Side-chain requirements for a nanobody against a RodZ-like C-terminal domain

The target is a Rhodospirillaceae protein containing a C-terminal domain like that of the cytoskeleton protein RodZ. Its sequence, which may represent a single domain, is: MLAAQGEARVVLRATSDSWILLRRNGALVVRRLLRKGDVYAVPDAEGLTLSVNESGGVEVYVDGRRASGGGGRNGIHLDPNRLKSGH

The site consists of strands and adjoining loops, centred on the target strand from Gly37 to Ala41. This stretch offers backbone hydrogen bonds, an acidic side chain and a largely nonpolar surface.

The binder is a 122-residue nanobody that starts as: QVQLQESGGGLVQAGGSLRLSCAASGNISSIKAMGWYRQAPGKEREFVAGIFRNGGAAYADSVKGRFTISRDNAKNTVYLQMNSLKPEDTAVYYCAVSEEFLLSPGGEPTYWGQGTQVTVSS

Co-folded model of the target and the binder:
């Protein structure tokens, strides 16, 4: 279970060992291996995109709820309002 | 260096409650997440609950709905409220901290406490 309370609205949960890349305006800001079960908080998610080396390896949560777009591999926008709208 | 002091463990009957505390001292500005793991005799250490400095909490499925983690930022202390305790919750509970915004069930937190025993009798 994940709860996004306070400042960290976007949280990533790895369902399998997955490399993630976070970019802002094309610039890499995070490259990190998440192991299965890891929970990674993204406190400044506005303007970030997520890329994952394995489709479905990472779930994206916004304000404690699973976002529908977490199945892709490249360029998933992590803006909280985009994630909540599902578009 | 970060020092962790756990307290609040003890013996309790099934169905009862306990509150664990973990106070952090030292270089506390580096702490991004705090949480709890537990280890029962003959079993591997397992993640229980964790909380990020900037918000968000995560729970193991086995404790979700019964345990609540909270944080007092002014005291650099986290609490684990354990309700509806079961004999299966018997374990040594370890406080842990991470210098990353990461809670890793299978990973290695940056610092560990010495542990506090929780025993739940049926």
């Amino acid at each position: 279970m994940l709860a996004a309370q306070g400042e960290a609205r976007v949280v990533l949960r790895a369902t399998s060992d997955s490399w993630i890349l976070l970019r802002r305006n094309g610039a890499l800001v995070v490259r990190r291996l998440l192991r299965k079960g890891d929970v990674y908080a993204v406190p400044d998610a506005e303007g970030l995109t997520l890329s994952v080396n394995e489709s479905g390896g990472v779930e994206v949560y916004v304000d404690g709820r699973r976002a529908s777009g977490g199945g892709g591999r490249n360029g998933i926008h992590l803006d909280p309002n985009r994630l909540k709208s599902g578009h | 260096q970060v020092q962790l002091q756990e307290s609040g463990g003890g013996l309790v009957q099934a169905g009862g409650s306990l509150r664990l505390s973990c106070a952090a001292s030292g270089n506390i500005s580096s702490i991004k997440a705090m949480g709890w793991y537990r280890q029962a005799p003959g079993k591997e250490r397992e993640f229980v609950a964790g909380i990020f400095r900037n918000g968000g909490a995560a729970y193991a499925d086995s404790v979700k709905g019964r345990f609540t983690i909270s944080r007092d930022n002014a005291k650099n202390t986290v609490y684990l409220q354990m309700n509806s305790l079961k004999p299966e919750d018997t374990a040594v509970y370890y406080c842990a901290v991470s210098e990353e915004f990461l809670l890793s069930p299978g990973g290695e937190p940056t610092y560990w406490g010495q542990g506090t025993q929780v025993t739940v009798s049926s």

Numbering is sequential along each chain and follows no antibody scheme. All structures and changes in binding described here come from computation, not measurement.

Initially, Phe101 and Leu103 of the binder's CDR3 loop pair through their backbones with target Ala41 and Val39, while Phe52 and Ala58 of CDR2 rest on target Val39. Each mutant is compared with the template, meaning the best design so far, and all substitutions are in the binder.

With Pro105Phe, the design likely ranks far below the template as a binder. Pro105 lies against target Gly37, whereas the mutant cannot be placed reliably on the target. An aromatic ring may be too bulky for such a close approach to the backbone.

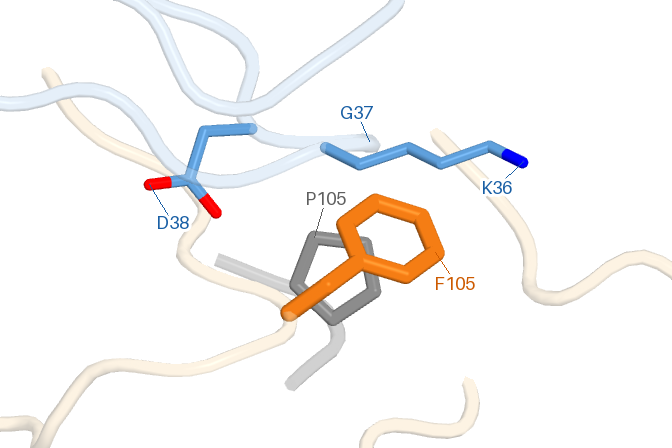
Pro105Phe, with the old side chain in gray, the new one in orange, and target Lys36, Gly37 and Asp38 in blue. Dashes in these pictures mark polar contacts in a single prediction; the discussion ignores those that don't recur across predictions.

For Asn54His, Ala58Met and Leu102Ile together, the prediction is improved binding. The binder shifts, and position 54 trades backbone hydrogen bonding with target Glu7 and Ala8 for bonding with target Gly6. Met58 keeps the contact with target Val39, Ile102 reaches target Arg32 as well as Asp38 and Tyr40, and binder Phe101 gains target Tyr40. Broader packing plausibly helps, although no substitution can be credited alone. This mutant becomes the template.

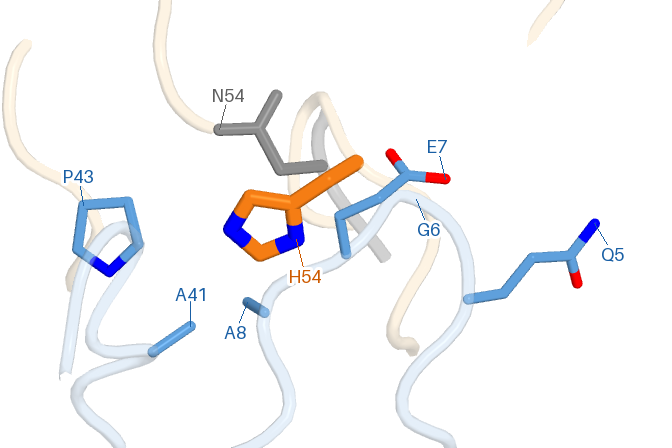
Asn54His beside target Gln5, Gly6, Glu7 and Ala8.

In the Pro109Leu mutant, the modelled association is far weaker than in the template. Neither residue touches the target steadily, yet the binder moves: its Met58 gains target Val11, and its His54 loses the backbone bond to target Gly6. The effect is presumably indirect, perhaps through the shape of CDR3, and the template stands.

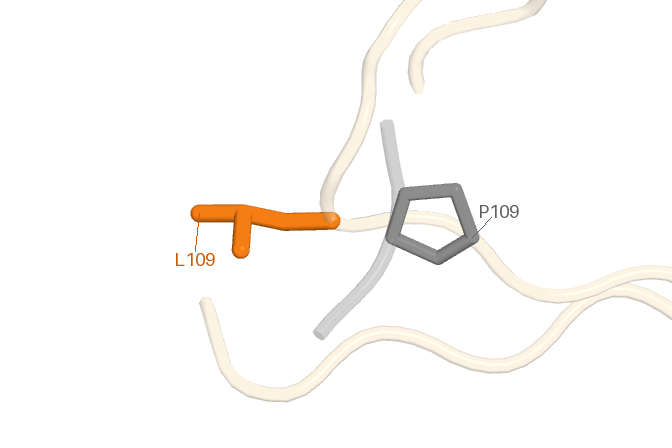
Pro109Leu, with no target residue near enough to be drawn.

With Gly56Arg, Phe101Trp and Pro109Leu, the binder is expected to fall far below the template. Beforehand, Gly56 only grazes the target, and Phe101 lies on target Tyr40, Ala41 and Pro43. Afterwards, no dependable complex emerges. Pro109Leu is harmful by itself on this template, so the loss says little about the other two substitutions.

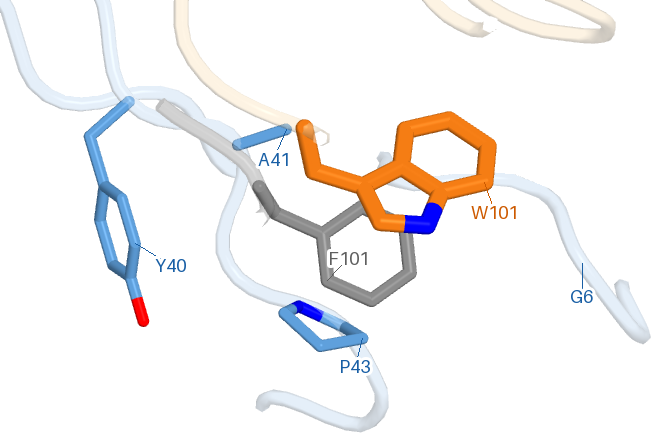
Phe101Trp among target Gly6, Tyr40, Ala41 and Pro43.

The computed verdict on Leu103Lys is much poorer binding. Leu103 pairs with the backbone of target Val39, and with lysine the binder's position becomes uncertain. Lysine has the same backbone groups, which suggests that the leucine side chain helps to hold the pairing in place.

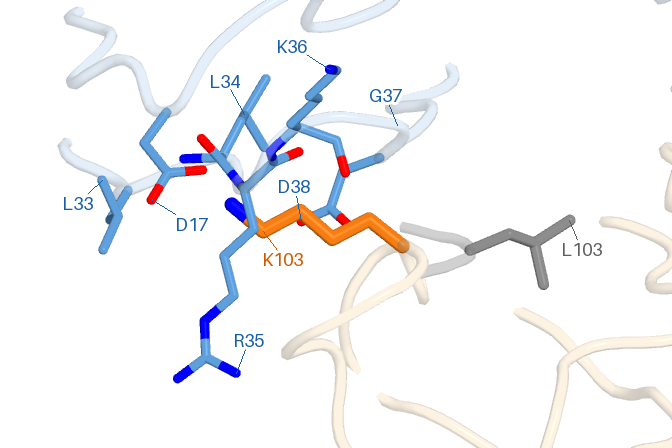
Leu103Lys, laid onto the template's pose, near target Asp17 and Leu33 to Asp38.

In the mutant combining Phe101Tyr, Leu103Phe and Ser104Gln, predicted binding is far weaker than in the template. The original residues hydrogen-bond to target Ala41, Val39 and Asp38, respectively, and their replacements yield no trustworthy arrangement. All three are larger and may crowd the target strand, but their effects cannot be separated.

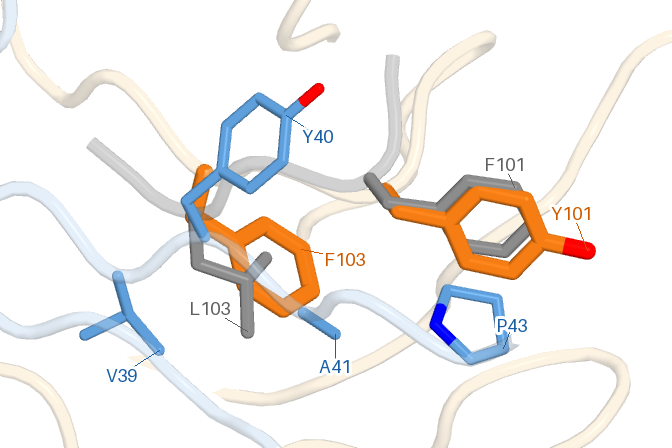
Phe101Tyr and Leu103Phe beside target Val39, Tyr40, Ala41 and Pro43.

With Leu103Tyr, the design is predicted to rank far below the template. The backbone pairing with target Val39 gives way to an unresolved binding mode. A large ring appears to replace leucine no better than a charged chain does.

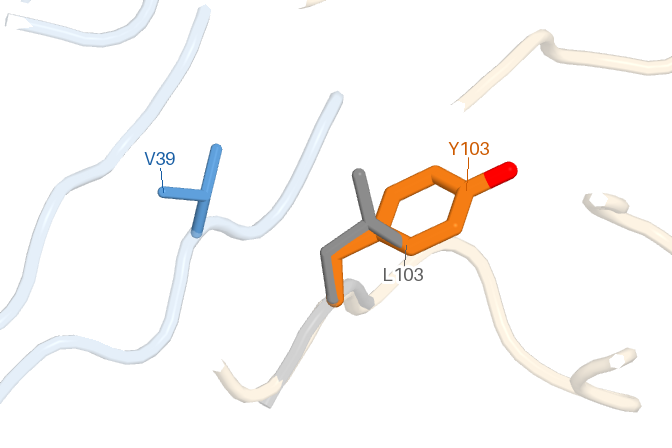
Leu103Tyr next to target Val39.

For His54Gly, Gly56Arg, Phe101Trp and Pro105Leu, the expected result is improved binding. As the binder repositions, Gly54 gives up the histidine's contacts, while Arg56 forms salt bridges with target Glu7 and Asp63 and a hydrogen bond to the backbone of target Ala8. Trp101 keeps its backbone bond and exchanges target Tyr40 for Ala8. Position 105 leaves target Gly37 and bonds through its backbone to target Asp38.

Elsewhere, binder Tyr37, Phe47 and Phe52 gain target Gly37, Val39 and Val11, respectively, while binder Met58 and Ile102 lose target Val39 and Asp38. Arginine suits the acidic loops, but Gly56Arg and Phe101Trp also occur in an earlier, much poorer mutant, so the gain belongs to the combination. All four substitutions enter the template.

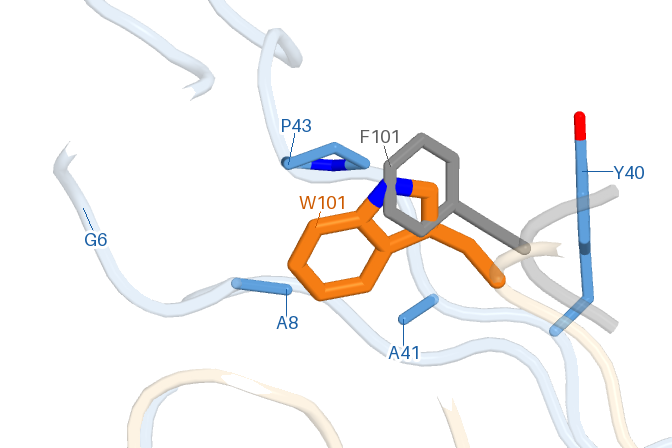
Phe101Trp with target Gly6, Ala8, Tyr40, Ala41 and Pro43.

When Pro109Leu is made on this new template, the computed association is stronger. Pro109 only brushes target Arg32, and leucine has no lasting contact. Binder Arg56 gains target Val11, and binder Met58 and Ile102 recover target Val39 and Asp38, while the contacts just acquired by binder Tyr37, Phe52 and Trp101 disappear. These exchanges do not clearly explain the gain, but the substitution's effect evidently depends on the surrounding sequence. Leu109 is carried forward.

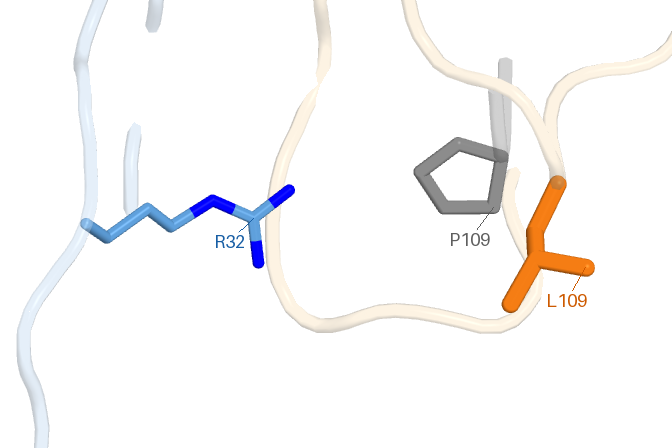
Pro109Leu near target Arg32.

With Phe52Ile, Trp101Phe, Ile102Asn and Leu103His, the binder likely ranks far below the template. Phe52 and Trp101 cover target Val39, Ala41 and Pro43 between them, and Ile102 meets target Arg32, Asp38 and Tyr40. The mutant finds no reliable position, perhaps because it reduces this nonpolar cover while also replacing Leu103.

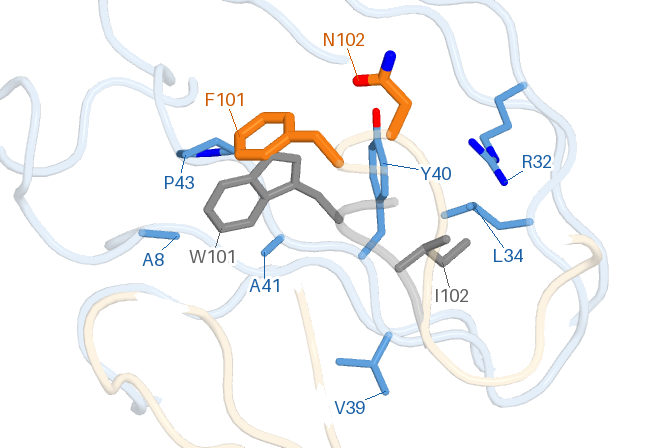
Ile102Asn and Trp101Phe, laid onto the template's pose, with target Arg32, Tyr40, Ala41 and Pro43.

The prediction for Leu103Tyr on the present template is again much poorer binding. The backbone bond to target Val39 can no longer be assigned, since the whole complex is uncertain. The same result in two backgrounds points to a local preference for leucine.

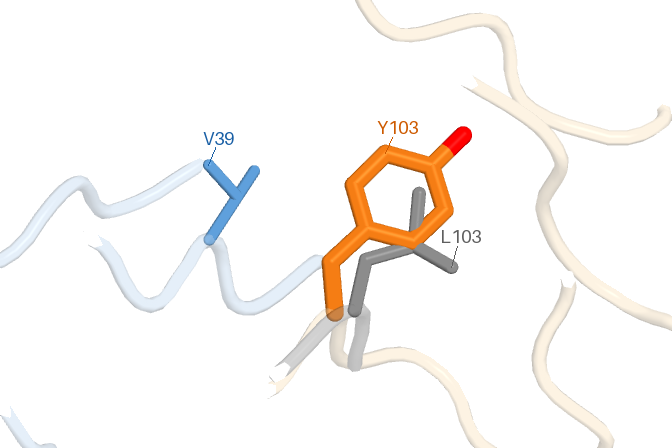
Leu103Tyr alongside target Val39.

In the mutant carrying Arg56Lys, Tyr59Phe, Ile102Leu and Leu103Tyr, modelled binding is far weaker than in the template. Arg56 ordinarily bridges the acidic loops, and the backbone of Tyr59 bonds to target Arg13, but the mutant has no well-defined placement. Leu103Tyr could account for this alone, leaving the three conservative substitutions unjudged.

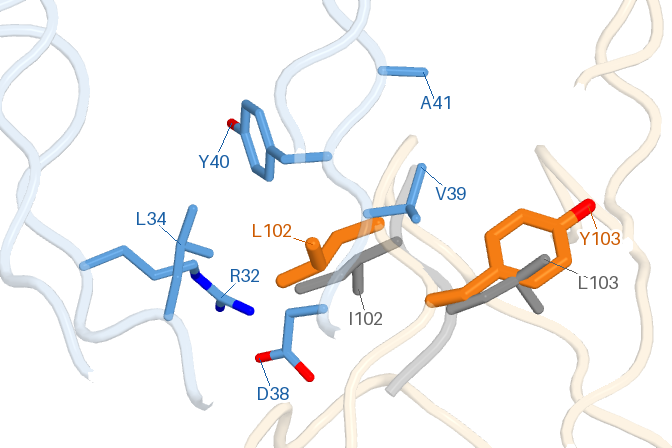
Ile102Leu and Leu103Tyr beside target Arg32, Leu34 and Asp38 to Ala41.

With Arg56Gln, Glu100Asn and Trp101Leu, the binder is computed to rank far below the template. The substitutions remove the charges that pair Arg56 with target Glu7 and Asp63, and Glu100 with target Arg32, along with the ring over target Ala41 and Pro43. No convincing complex remains, and any of these losses may contribute.

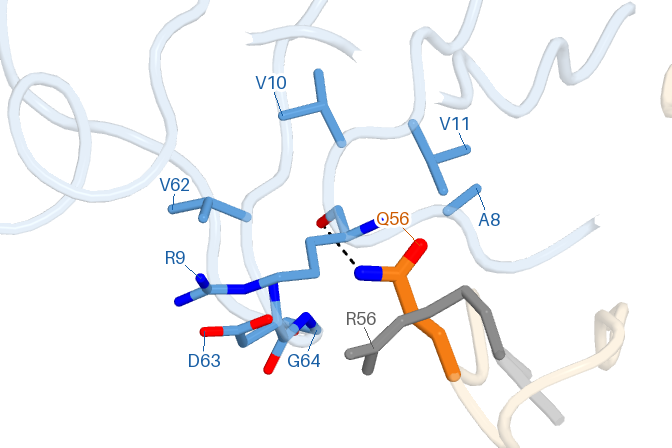
Arg56Gln near target Ala8, Arg9, Val11 and Asp63.

For Phe52Trp, Arg56Asp, Met58Tyr and Ile102Tyr, the modelled outcome is much poorer binding. The binder's orientation is unresolved, so only the old contacts offer a guide. Aspartate would probably be repelled by target Glu7 and Asp63, and three larger aromatic side chains may overfill the space around target Val39 and Tyr40.

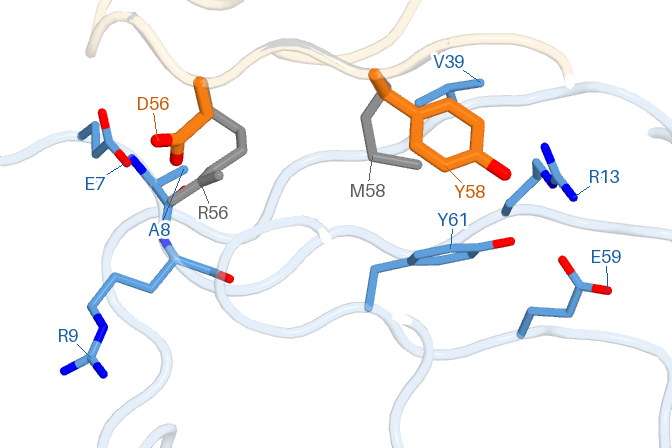
Arg56Asp and Met58Tyr, laid onto the template's pose, with target Glu7, Arg13, Val39 and Tyr61.

In the Ser104Asn mutant, the predicted association is far weaker than in the template. Serine hydrogen-bonds to target Asp38, whereas asparagine merely rests against it. Binder Arg56 also loses its salt bridge to target Glu7 and its contact with target Val11, which binder Phe52 picks up. The short hydroxyl seems to provide a geometry that the longer amide cannot reproduce.

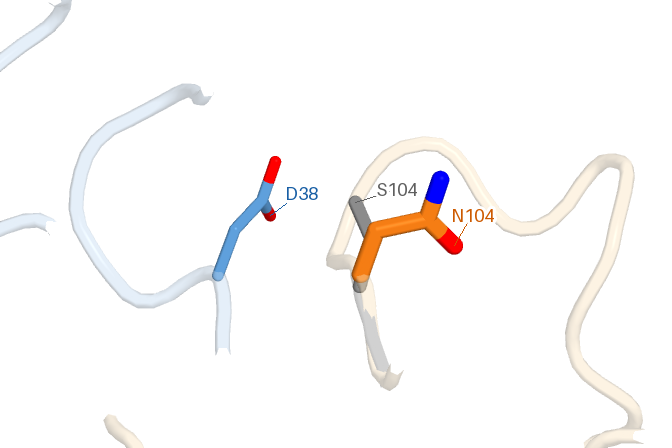
Ser104Asn next to target Asp38.

With Gly54Asn, Ala57Thr and Met58Ala, the design is expected to rank far below the template. Gly54 and Ala57 make little contact, but Met58 spans target Val11, Val39 and Tyr61, and the mutant cannot be positioned with confidence. Uncovering that patch is a plausible cause, though a change in CDR2 shape is also possible.

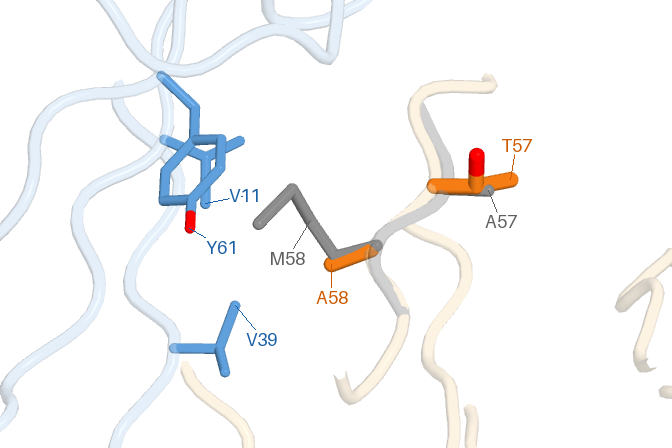
Met58Ala and Ala57Thr, laid onto the template's pose, with target Val11, Val39 and Tyr61.

The computed result of Leu103Gln is much poorer binding. In place of the pairing with target Val39 there is no settled binding mode. Glutamine is close to leucine in size, so nonpolar character or branching probably matters, although the backbone contact does not show why.

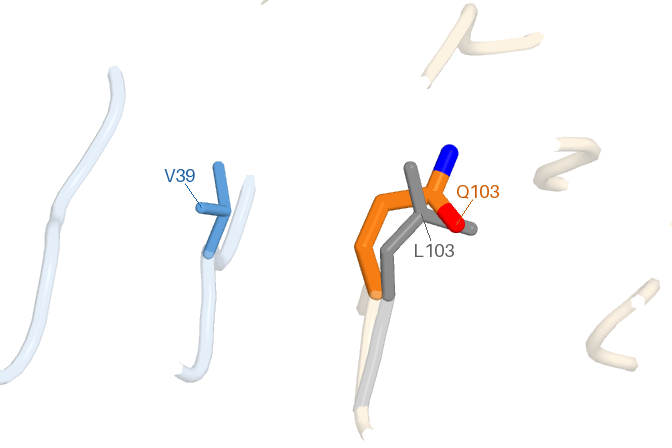
Leu103Gln beside target Val39.

The best design overall carries Asn54Gly, Gly56Arg, Ala58Met, Phe101Trp, Leu102Ile, Pro105Leu and Pro109Leu relative to the start. It is predicted to bind far better than the starting nanobody, and its interface is modelled with confidence. Its sequence is: QVQLQESGGGLVQAGGSLRLSCAASGNISSIKAMGWYRQAPGKEREFVAGIFRGGRAMYADSVKGRFTISRDNAKNTVYLQMNSLKPEDTAVYYCAVSEEWILSLGGELTYWGQGTQVTVSS

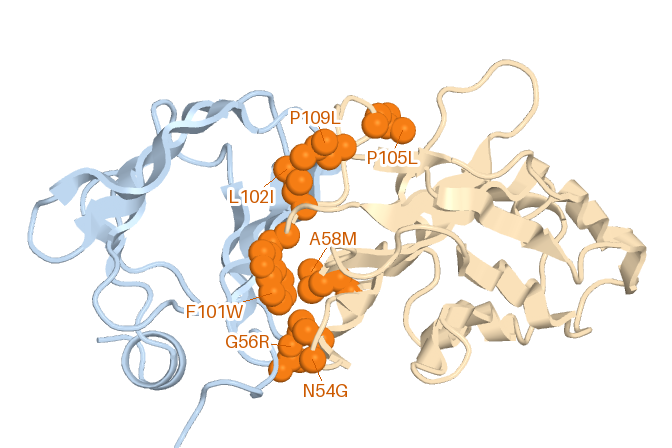
The whole final complex, with the target in pale blue, the binder in pale orange and the side chains that differ from the start as orange spheres.

The predictions favor a binder whose CDR3 pairs with the backbone of target Ala41 and Val39 through positions 101 and 103. The clearest side-chain preferences, each supported by single substitutions, are leucine at 103 and serine at 104, the latter bonding to target Asp38. Modelled contacts and combined substitutions further suggest an acid at binder position 100 facing target Arg32, an aromatic ring at 101 over target Ala41 and Pro43, and a branched aliphatic residue at 102 against target Tyr40.

Outside CDR3, the favored binder places Arg56 between target Glu7 and Asp63, gathers the nonpolar Phe47, Phe52 and Met58 around target Val39, and engages target Arg13 through Asp61 and the backbone of Tyr59. The predictions disfavor lysine, glutamine or tyrosine at binder position 103, asparagine at 104 and, in the starting background, phenylalanine at 105. They also disfavor combinations that remove the salt bridges or shorten Met58. Leucine at 109 is favored only once the changes at 54, 56, 101 and 105 are present, so a substitution rejected on one template can merit another test after the binder has shifted.